Biochemist: The target is a cyanobacterial 4-hydroxybenzoate synthetase (chorismate lyase): MQMNAQTLVLRPIFSQNFPRKRNYIQPVLLSPFQRILLTTNGTVTDMIEAYSGEAIKIKKLFEDQITITEDILPMNLKKGTEVIARKVLLQGKMSDRNYVYADSILVLDRLNEKMRTQLLQTKTPIGKLWVENKVEIFKENVELGKEHAGDLADYFQIEPEENLLYRTYCVISNHQYTMMITEKFPENNFRRKL

The starting antibody Fv, numbered sequentially along each chain, is: VH: EVQLVESGGGVVQPGGSLRLSCAASGFTFSNNAMHWVRQAPGKGLEWVSVIIAFTGDTYYADSVKGRFSISRDDSKNSLYLQMNSLRTEDTALYYCAKAIDYEIFGSGHFYHAMDVWGQGTTVTVSS VL: QSVLTQPPSASGTPGQRVTISCSGSSSKFRFYSVNWYQQLPGTAPKLLIYSNNKRPSGVPDRFSGSKSGTSASLAISGLQSEDEADYYCAALLRKNRLVFGGGTKLTVL

Structure prediction before any mutation:
Amino acid sequence: MQMNAQTLVLRPIFSQNFPRKRNYIQPVLLSPFQRILLTTNGTVTDMIEAYSGEAIKIKKLFEDQITITEDILPMNLKKGTEVIARKVLLQGKMSDRNYVYADSILVLDRLNEKMRTQLLQTKTPIGKLWVENKVEIFKENVELGKEHAGDLADYFQIEPEENLLYRTYCVISNHQYTMMITEKFPENNFRRKL
Amino acid sequence: EVQLVESGGGVVQPGGSLRLSCAASGFTFSNNAMHWVRQAPGKGLEWVSVIIAFTGDTYYADSVKGRFSISRDDSKNSLYLQMNSLRTEDTALYYCAKAIDYEIFGSGHFYHAMDVWGQGTTVTVSS
Amino acid sequence: QSVLTQPPSASGTPGQRVTISCSGSSSKFRFYSVNWYQQLPGTAPKLLIYSNNKRPSGVPDRFSGSKSGTSASLAISGLQSEDEADYYCAALLRKNRLVFGGGTKLTVL
């Protein structure tokens, strides 16, 4: 039995780059833009701006400095480390539509000195700081999955039994894991045909 | 030690108004969603309202919507409940409650579990 | 009628395992998180379980939560006389409406 050419290209990308999967995603059933969001190294804010044609603002649901209580193995991070924890919505500036829910931690001690100073002294989103300071980053994938929206359904104005797609990855800069983030969006979003 | 102390309860006639206060200490008040929950004598718990940290968004039970208004003053570590057009069925012990702290990669609605409660303040609505 | 249904009472003897159920009236309940509270007589409620099965610091591991389909359960193993209390489930529903179940009075015989 022969797989089609598209399946042969997509299967390695999704299988080899994600060591853990919850609720299997069939890559050929994703839109091209969904595949780009879930697998590539660009900033999610820039990608959504390019897709939607509107600027993105951030609505902060939570942000504080906390001490982690368990090791976080994907980040090589020990119990007792101080991190900034945050939950945000990426919203369309004109539409107020919520495109993405993001849940993340950032390790201040692993940022370069310039980035650390700017993060502590300003409220500039870290993705913009990366661009403005030409910081080299690499996204290392941890998990790809699909889950019911549940408690997040109201943010997206969907039903709780509908699915979200999500990607968990670490951000590496200067050979250290600096950030871990999970980004979630409705399975039916980003499916507009061109 | 995390503490919540309610005040402002009393006896009022139907149609009257009361303003409840909750003084918070022992945690960073501005980081947590805050709730009001009430319990009528001999009855179970009834959620009344929440005000979200950071966004300031407010939500109400249907039974009080349009009559009650929740607010917070982060500079004073204080939570308030303005109760207007009171009815006899609003008679209850009113608790102030603090939502749990952020959990890394936990629930997206971390504000719905209440880990610290006050002792309550009694509101009696009767003629 | 209550959105969350609990039995009005439960009982057990010291050392036994007791379960208290919480049923949602909507099939959507299977997708919501459930919290559990203990209320000792004359006191404010105390959080026992959040996010279906997580225990806050200081809650003994003999308290456990689970959820399957439209039903959630609180289990108390090694029942002790001080466990005699009212127990409430709670969930956050659509449009940010938080609801409590009617409560279950647990008697330790």

All structures and binding outcomes here come from prediction rather than measurement.

What happens with VH Gly108→Asp and VL Arg94→Asn?

Structural biologist: The glycine grazes the target, while the arginine forms salt bridges with target Asp154 and Glu159. Computed binding goes down. Both bridges vanish and the new aspartate lies near target Asp151, so this acidic patch probably dislikes the shift toward negative charge.

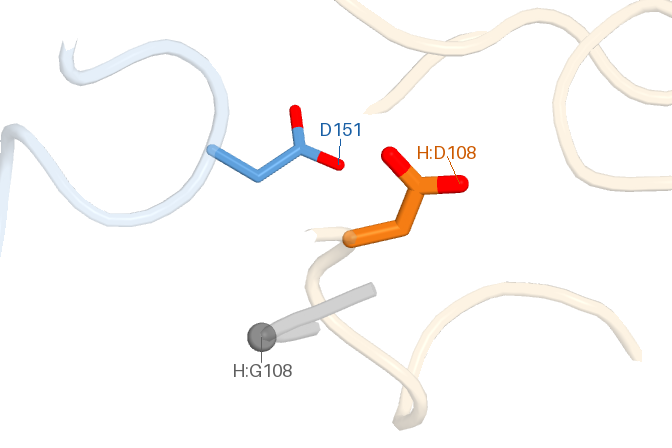
VH Gly108→Asp near target Asp151, with old side chains gray, new ones orange and target residues blue. In every panel, a dashed line is a polar contact in that particular model; the text follows the consensus of the predictions, so the two can differ.

Biochemist: What about VH Asn32→Tyr with VL Asn96→Phe?

Structural biologist: VH Asn32 has no steady contact, and VL Asn96 only brushes target Asp154. The variant comes out ahead in the prediction and becomes the running best. The tyrosine meets target Phe62 and hydrogen-bonds to Asp64, while the phenylalanine rests against Asp154 and Tyr155. Both rings plausibly fill unused space.

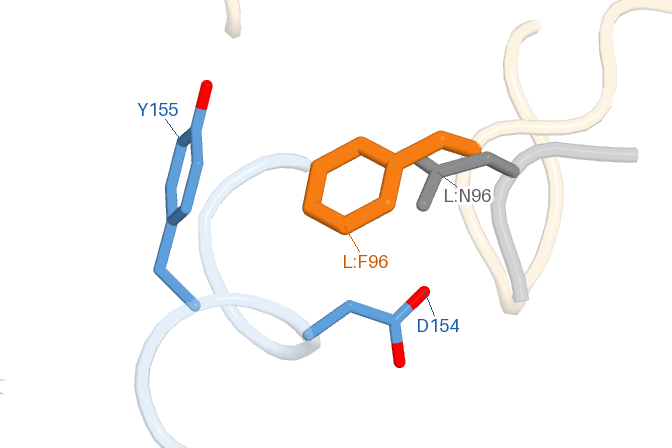
VL Asn96→Phe with target Asp154 and Tyr155.

Biochemist: Then VH Tyr32→Val and VH Ser107→Glu?

Structural biologist: The tyrosine holds target Phe62 and Asp64; the serine has no steady partner. This is expected to be a weaker binder. Valine seems too short to reach either residue, and the glutamate only skims target Lys21.

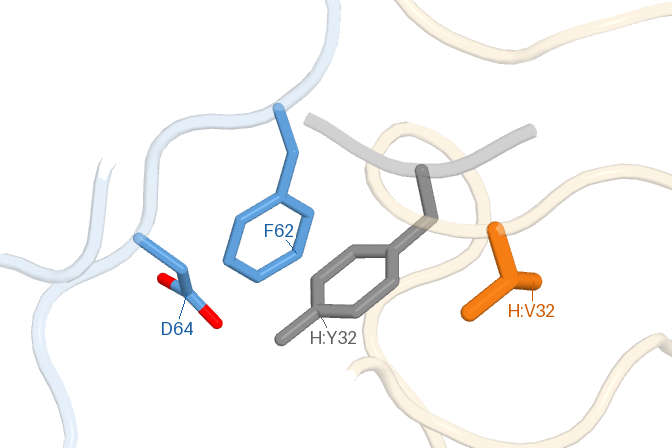
VH Tyr32→Val with target Phe62 and Asp64.

Biochemist: And VH Tyr32→Asn with VL Phe96→Met?

Structural biologist: These rings cover target Phe62 and Asp64, and Asp154 and Tyr155, respectively. The variant scores below the running best. Asparagine loses contact and methionine keeps only a backbone hydrogen bond to Asp154, suggesting that flexible bulk cannot stand in for the rings.

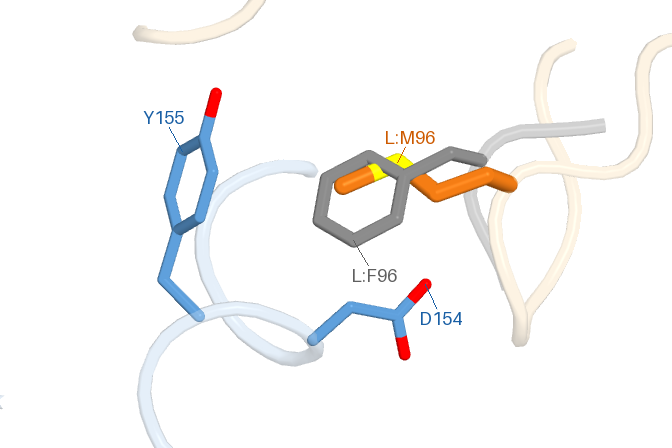
VL Phe96→Met with target Asp154 and Tyr155.

Biochemist: How about VH Ile52→Val, Phe54→Tyr and Ser107→Phe, plus VL Phe31→Ile?

Structural biologist: VH Ile52 and Ser107 lack steady contacts. VH Phe54 lies along target Lys60 to Glu63, and VL Phe31 against His148, Pro160 and Glu161. Computed binding goes down sharply. The tyrosine adds a hydrogen bond to the Glu63 backbone and the isoleucine keeps the same partners, though VL Lys28 leaves Pro160. The contacts hardly explain so large a drop.

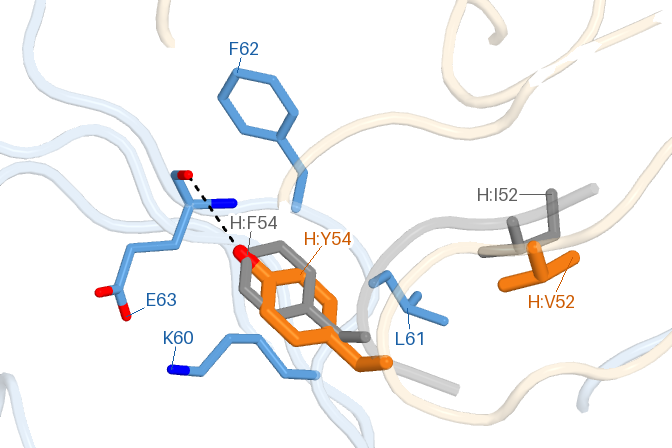
VH Phe54→Tyr and Ile52→Val with target Lys60 to Glu63.

Biochemist: What do VL Phe31→Asn and VL Phe96→Tyr do?

Structural biologist: The first ring touches target His148, Pro160 and Glu161, the second Asp154 and Tyr155. The pair is predicted to impair binding greatly. The asparagine keeps those neighbors, but the tyrosine loosens, and VL Lys28 loses Pro160 and its Glu161 salt bridge. The ring at VL 31 may help seat that loop.

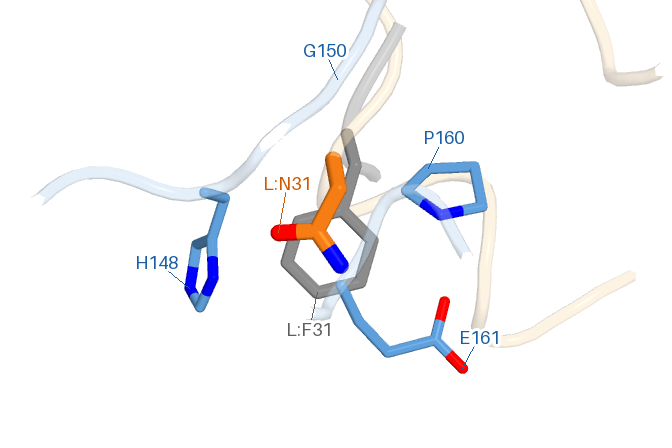
VL Phe31→Asn with target His148, Pro160 and Glu161.

Biochemist: Next, VH Phe110→Trp and VH His112→Arg?

Structural biologist: The phenylalanine has no steady contact here; the histidine hydrogen-bonds to target Asp151. Computed binding is about unchanged, so neither is kept. Tryptophan reaches target Leu61, Phe62 and Lys87, and arginine forms a salt bridge with Asp151. VH Phe105 loses a backbone hydrogen bond to target Asp103, perhaps offsetting those gains.

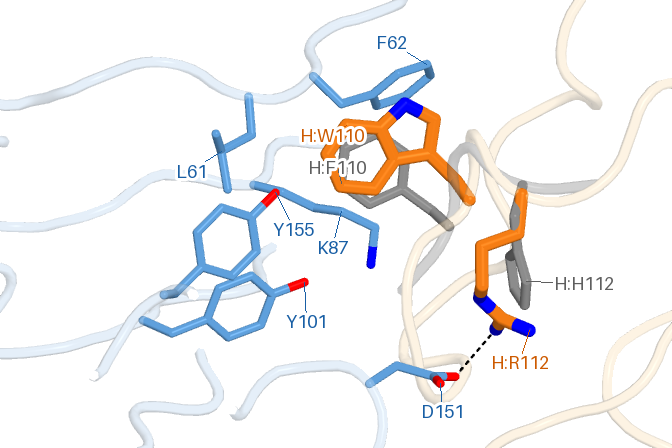
VH Phe110→Trp and His112→Arg with target Leu61, Phe62, Lys87 and Asp151.

Biochemist: And VH Tyr32→Glu with VL Lys95→Arg?

Structural biologist: The tyrosine engages target Phe62 and Asp64, and the lysine's backbone bonds to Asp154. The variant comes out behind in the prediction. Arginine preserves that bond, but glutamate replaces the ring with a negative charge beside Asp64, which VH Asp101 now also approaches. Repulsion is a likely contributor.

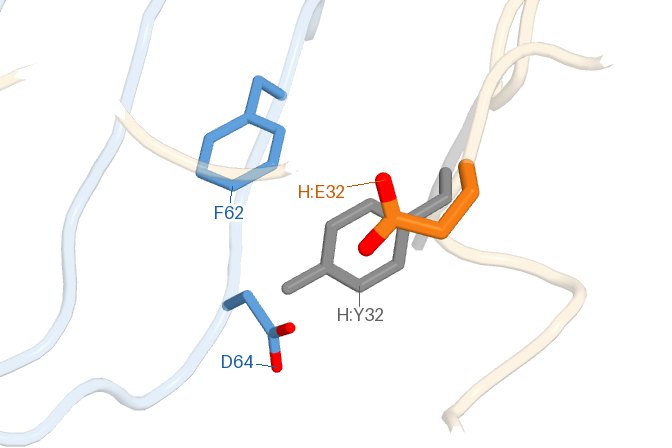
VH Tyr32→Glu with target Phe62 and Asp64.

Biochemist: What about VH Phe54→Trp and VH Phe105→Arg?

Structural biologist: VH Phe54 follows target Lys60 to Glu63, while VH Phe105 nestles against Asp103 to Ile105 and Met180 to Thr182. The variant scores about level, and the running best stays. Tryptophan keeps the same partners. Arginine trades all that packing for a salt bridge with target Glu143, which may compensate.

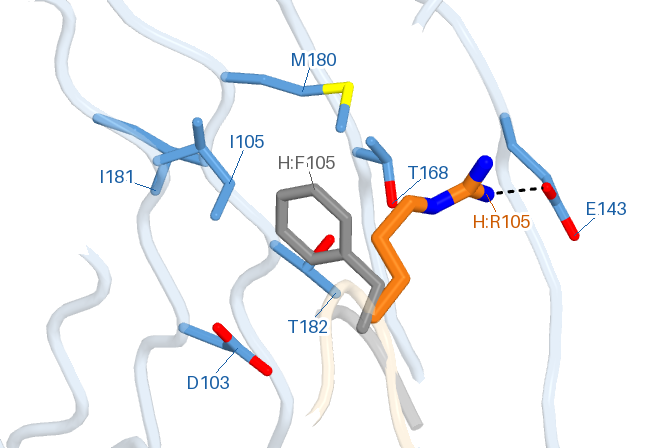
VH Phe105→Arg with target Ile105, Glu143 and Met180 to Thr182.

Biochemist: Now VH Asn31→Gly with VL Leu93→Ile, Arg94→Trp and Phe96→Tyr?

Structural biologist: The asparagine hydrogen-bonds to target Glu63 and Asp64, and the leucine grazes Asp154. The arginine bridges Asp154 and Glu159, and the phenylalanine covers Asp154 and Tyr155. This is expected to be a much weaker binder. The prediction cannot place it reliably, so new contacts are unknown; removing polar anchors on both chains may be responsible.

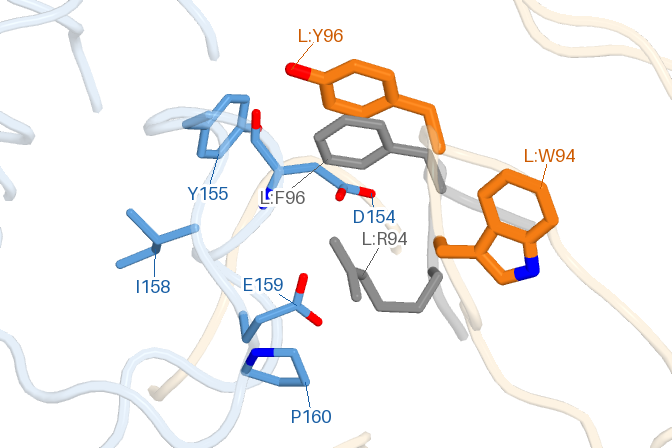
VL Arg94→Trp and Phe96→Tyr with target Asp154, Tyr155 and Glu159.

Biochemist: How do VH Ser107→Lys and His109→Asn fare with VL Phe31→Tyr and Lys54→Arg?

Structural biologist: VH Ser107 and VL Lys54 have no steady partners. The histidine hydrogen-bonds to target Tyr155, and the phenylalanine meets His148, Pro160 and Glu161. The set is predicted to improve binding, and all four carry forward. The new lysine forms a salt bridge with target Glu147, the tyrosine retains the ring's contacts, and the asparagine and arginine touch little or nothing. The bridge may help, though it is not isolated.

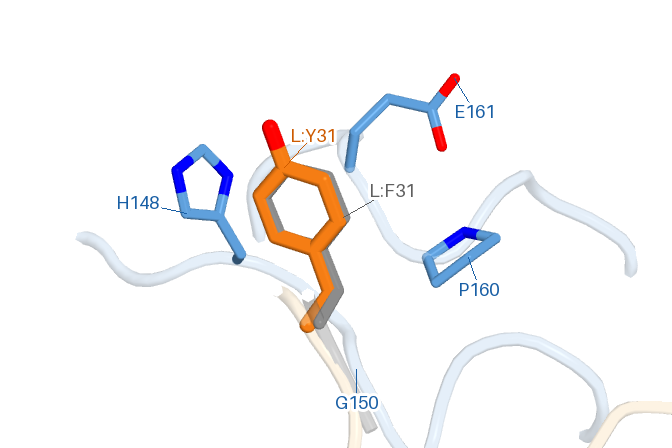
VL Phe31→Tyr with target His148, Pro160 and Glu161.

Biochemist: Then VH Phe54→Tyr with VH Gly106→Leu?

Structural biologist: The phenylalanine contacts target Lys60, Phe62 and Glu63; the glycine skims Asp103 and Lys184. Computed binding goes down. Tyrosine again bonds to the Glu63 backbone, and leucine gains little contact. Perhaps the loop needs glycine's flexibility, but the contacts do not settle it.

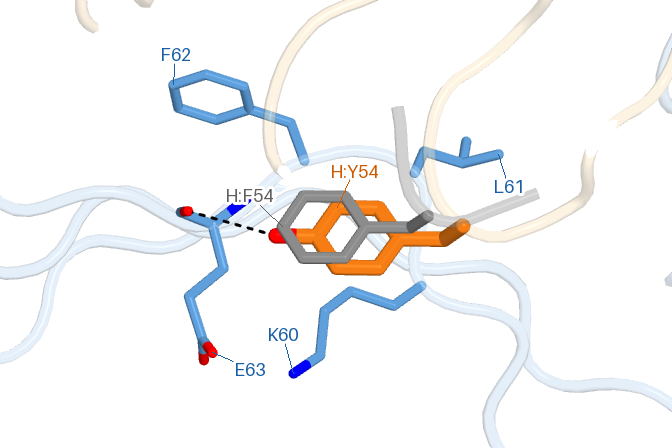
VH Phe54→Tyr with target Lys60 to Glu63.

Biochemist: What about VH His112→Ala and VL Leu93→Gln?

Structural biologist: The histidine hydrogen-bonds to target Asp151, and the leucine makes no steady contact. The variant scores above the running best and replaces it. Alanine gives up the bond, glutamine brushes target Asp154, and VL Leu92 now settles against Asp151. The smaller side chain may permit a closer fit, though either replacement could be responsible.

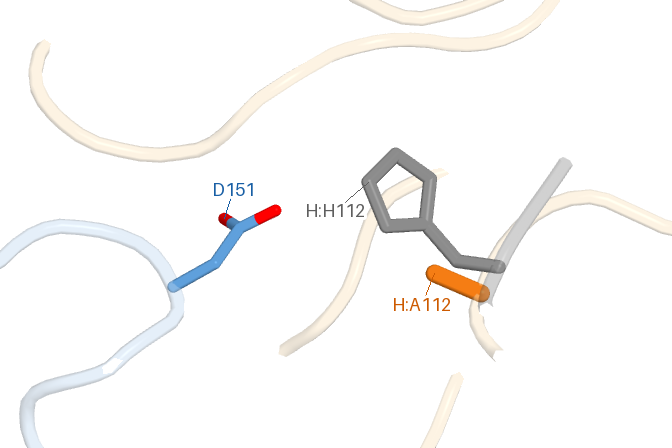
VH His112→Ala with target Asp151.

Biochemist: And VH Phe54→Gly with VH Phe105→Tyr?

Structural biologist: VH Phe54 covers target Lys60, Phe62 and Glu63; VH Phe105 occupies the patch around Ile105 and Met180. The variant comes out behind in the prediction. Glycine only grazes Lys60, and tyrosine retains just Met180. Losing packing at both sites probably outweighs small gains nearby.

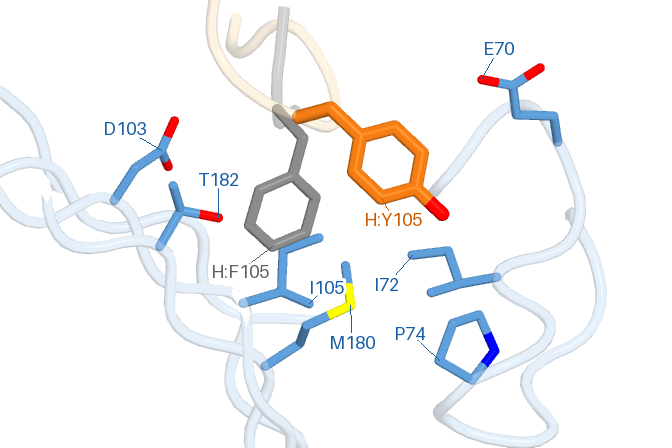
VH Phe105→Tyr with target Asp103, Ile105, Met180 and Thr182.

Biochemist: How about VH Ala53→Ser, Phe54→Trp and Tyr111→Arg, plus VL Phe96→Gln?

Structural biologist: The alanine skims target Lys60 and Leu61, and the tyrosine skims Tyr155. VH Phe54 touches Lys60, Phe62 and Glu63, and VL Phe96 touches Asp154 and Tyr155. The set is predicted to impair binding. Serine changes little and arginine hydrogen-bonds to Tyr155, but tryptophan loses Phe62 and glutamine loses Tyr155. Those lost ring-to-ring contacts may be the cost.

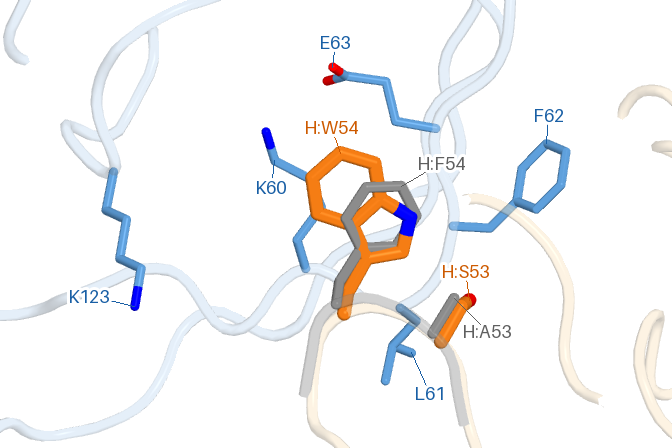
VH Phe54→Trp and Ala53→Ser with target Lys60 to Glu63.

Biochemist: What do VL Lys28→Asn and VL Tyr31→Gly do?

Structural biologist: The lysine bridges target Glu159 and Glu161, and the tyrosine lies against His148, Pro160 and Glu161. The variant scores below the running best. Both new residues make only glancing contact, so this acidic loop probably misses the charge, the ring or both.

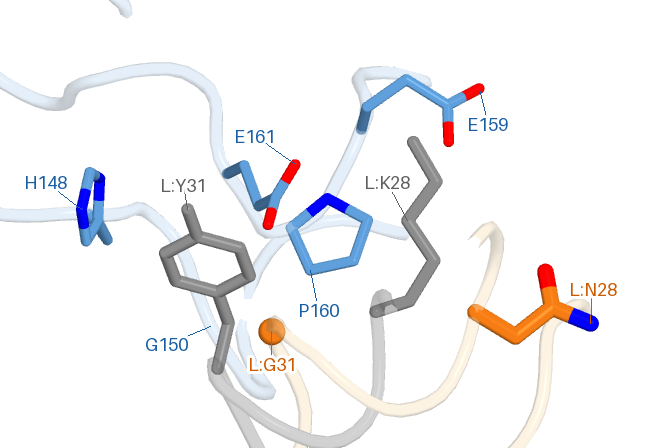
VL Tyr31→Gly and Lys28→Asn with target His148 and Glu159 to Glu161.

Biochemist: And VH Phe54→His with VL Tyr31→Thr?

Structural biologist: The phenylalanine meets target Lys60, Phe62 and Glu63, the tyrosine His148, Pro160 and Glu161. Computed binding goes down steeply. Histidine loses Glu63; threonine keeps its neighbors, but VL Tyr32 leaves Asp151. Smaller side chains presumably cover less surface, though the contact changes look modest for such a fall.

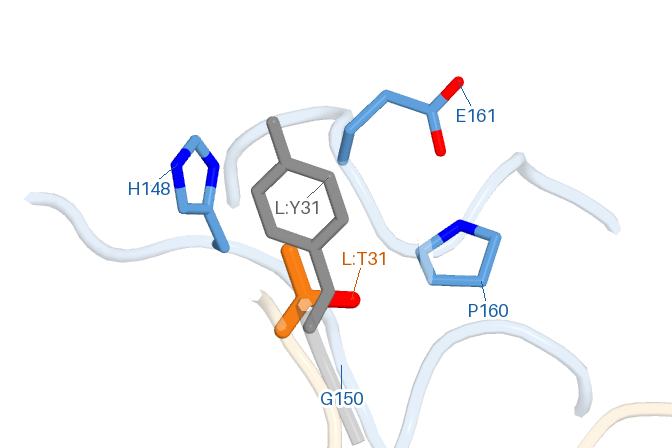
VL Tyr31→Thr with target His148, Pro160 and Glu161.

Biochemist: Which design is best overall, and what does this target want?

Structural biologist: The best carries VH Asn32→Tyr, Ser107→Lys, His109→Asn and His112→Ala, with VL Phe31→Tyr, Lys54→Arg, Leu93→Gln and Asn96→Phe. It is expected to be a much stronger binder than the start, with a confidently predicted interface.

Its sequence is: VH: EVQLVESGGGVVQPGGSLRLSCAASGFTFSNYAMHWVRQAPGKGLEWVSVIIAFTGDTYYADSVKGRFSISRDDSKNSLYLQMNSLRTEDTALYYCAKAIDYEIFGKGNFYAAMDVWGQGTTVTVSS VL: QSVLTQPPSASGTPGQRVTISCSGSSSKFRYYSVNWYQQLPGTAPKLLIYSNNRRPSGVPDRFSGSKSGTSASLAISGLQSEDEADYYCAALQRKFRLVFGGGTKLTVL

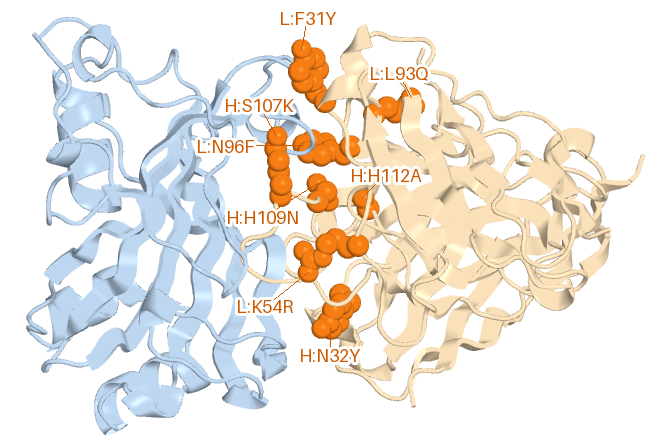
The whole final complex, with the target pale blue, the binder pale orange and side chains differing from the start as orange spheres.

The predictions favor aromatic rings on the target's exposed patches: VH Tyr32 and Phe54 around Phe62, VL Tyr31 by Pro160, and VL Phe96 against Tyr155. VH Phe105 covers target Ile105 and Met180, although one variant with arginine there holds level.

They also favor complementary charge, with VL Lys28 and Arg94 facing the target's acidic stretch from Asp154 to Glu161, and possibly VH Lys107 near Glu147. VH Asp57 pairs with target Lys59, VH Asn31 hydrogen-bonds to Asp64, and VH 112 can be small.

They disfavor variants that put acids near target Asp64 or Asp151, strip those positive charges, or remove the rings at VH 32, VL 31 or VL 96. Even phenylalanine to tyrosine appears only in losing variants at VH 54, VH 105 and VL 96. Since every variant combines replacements, these position-by-position preferences remain inferences.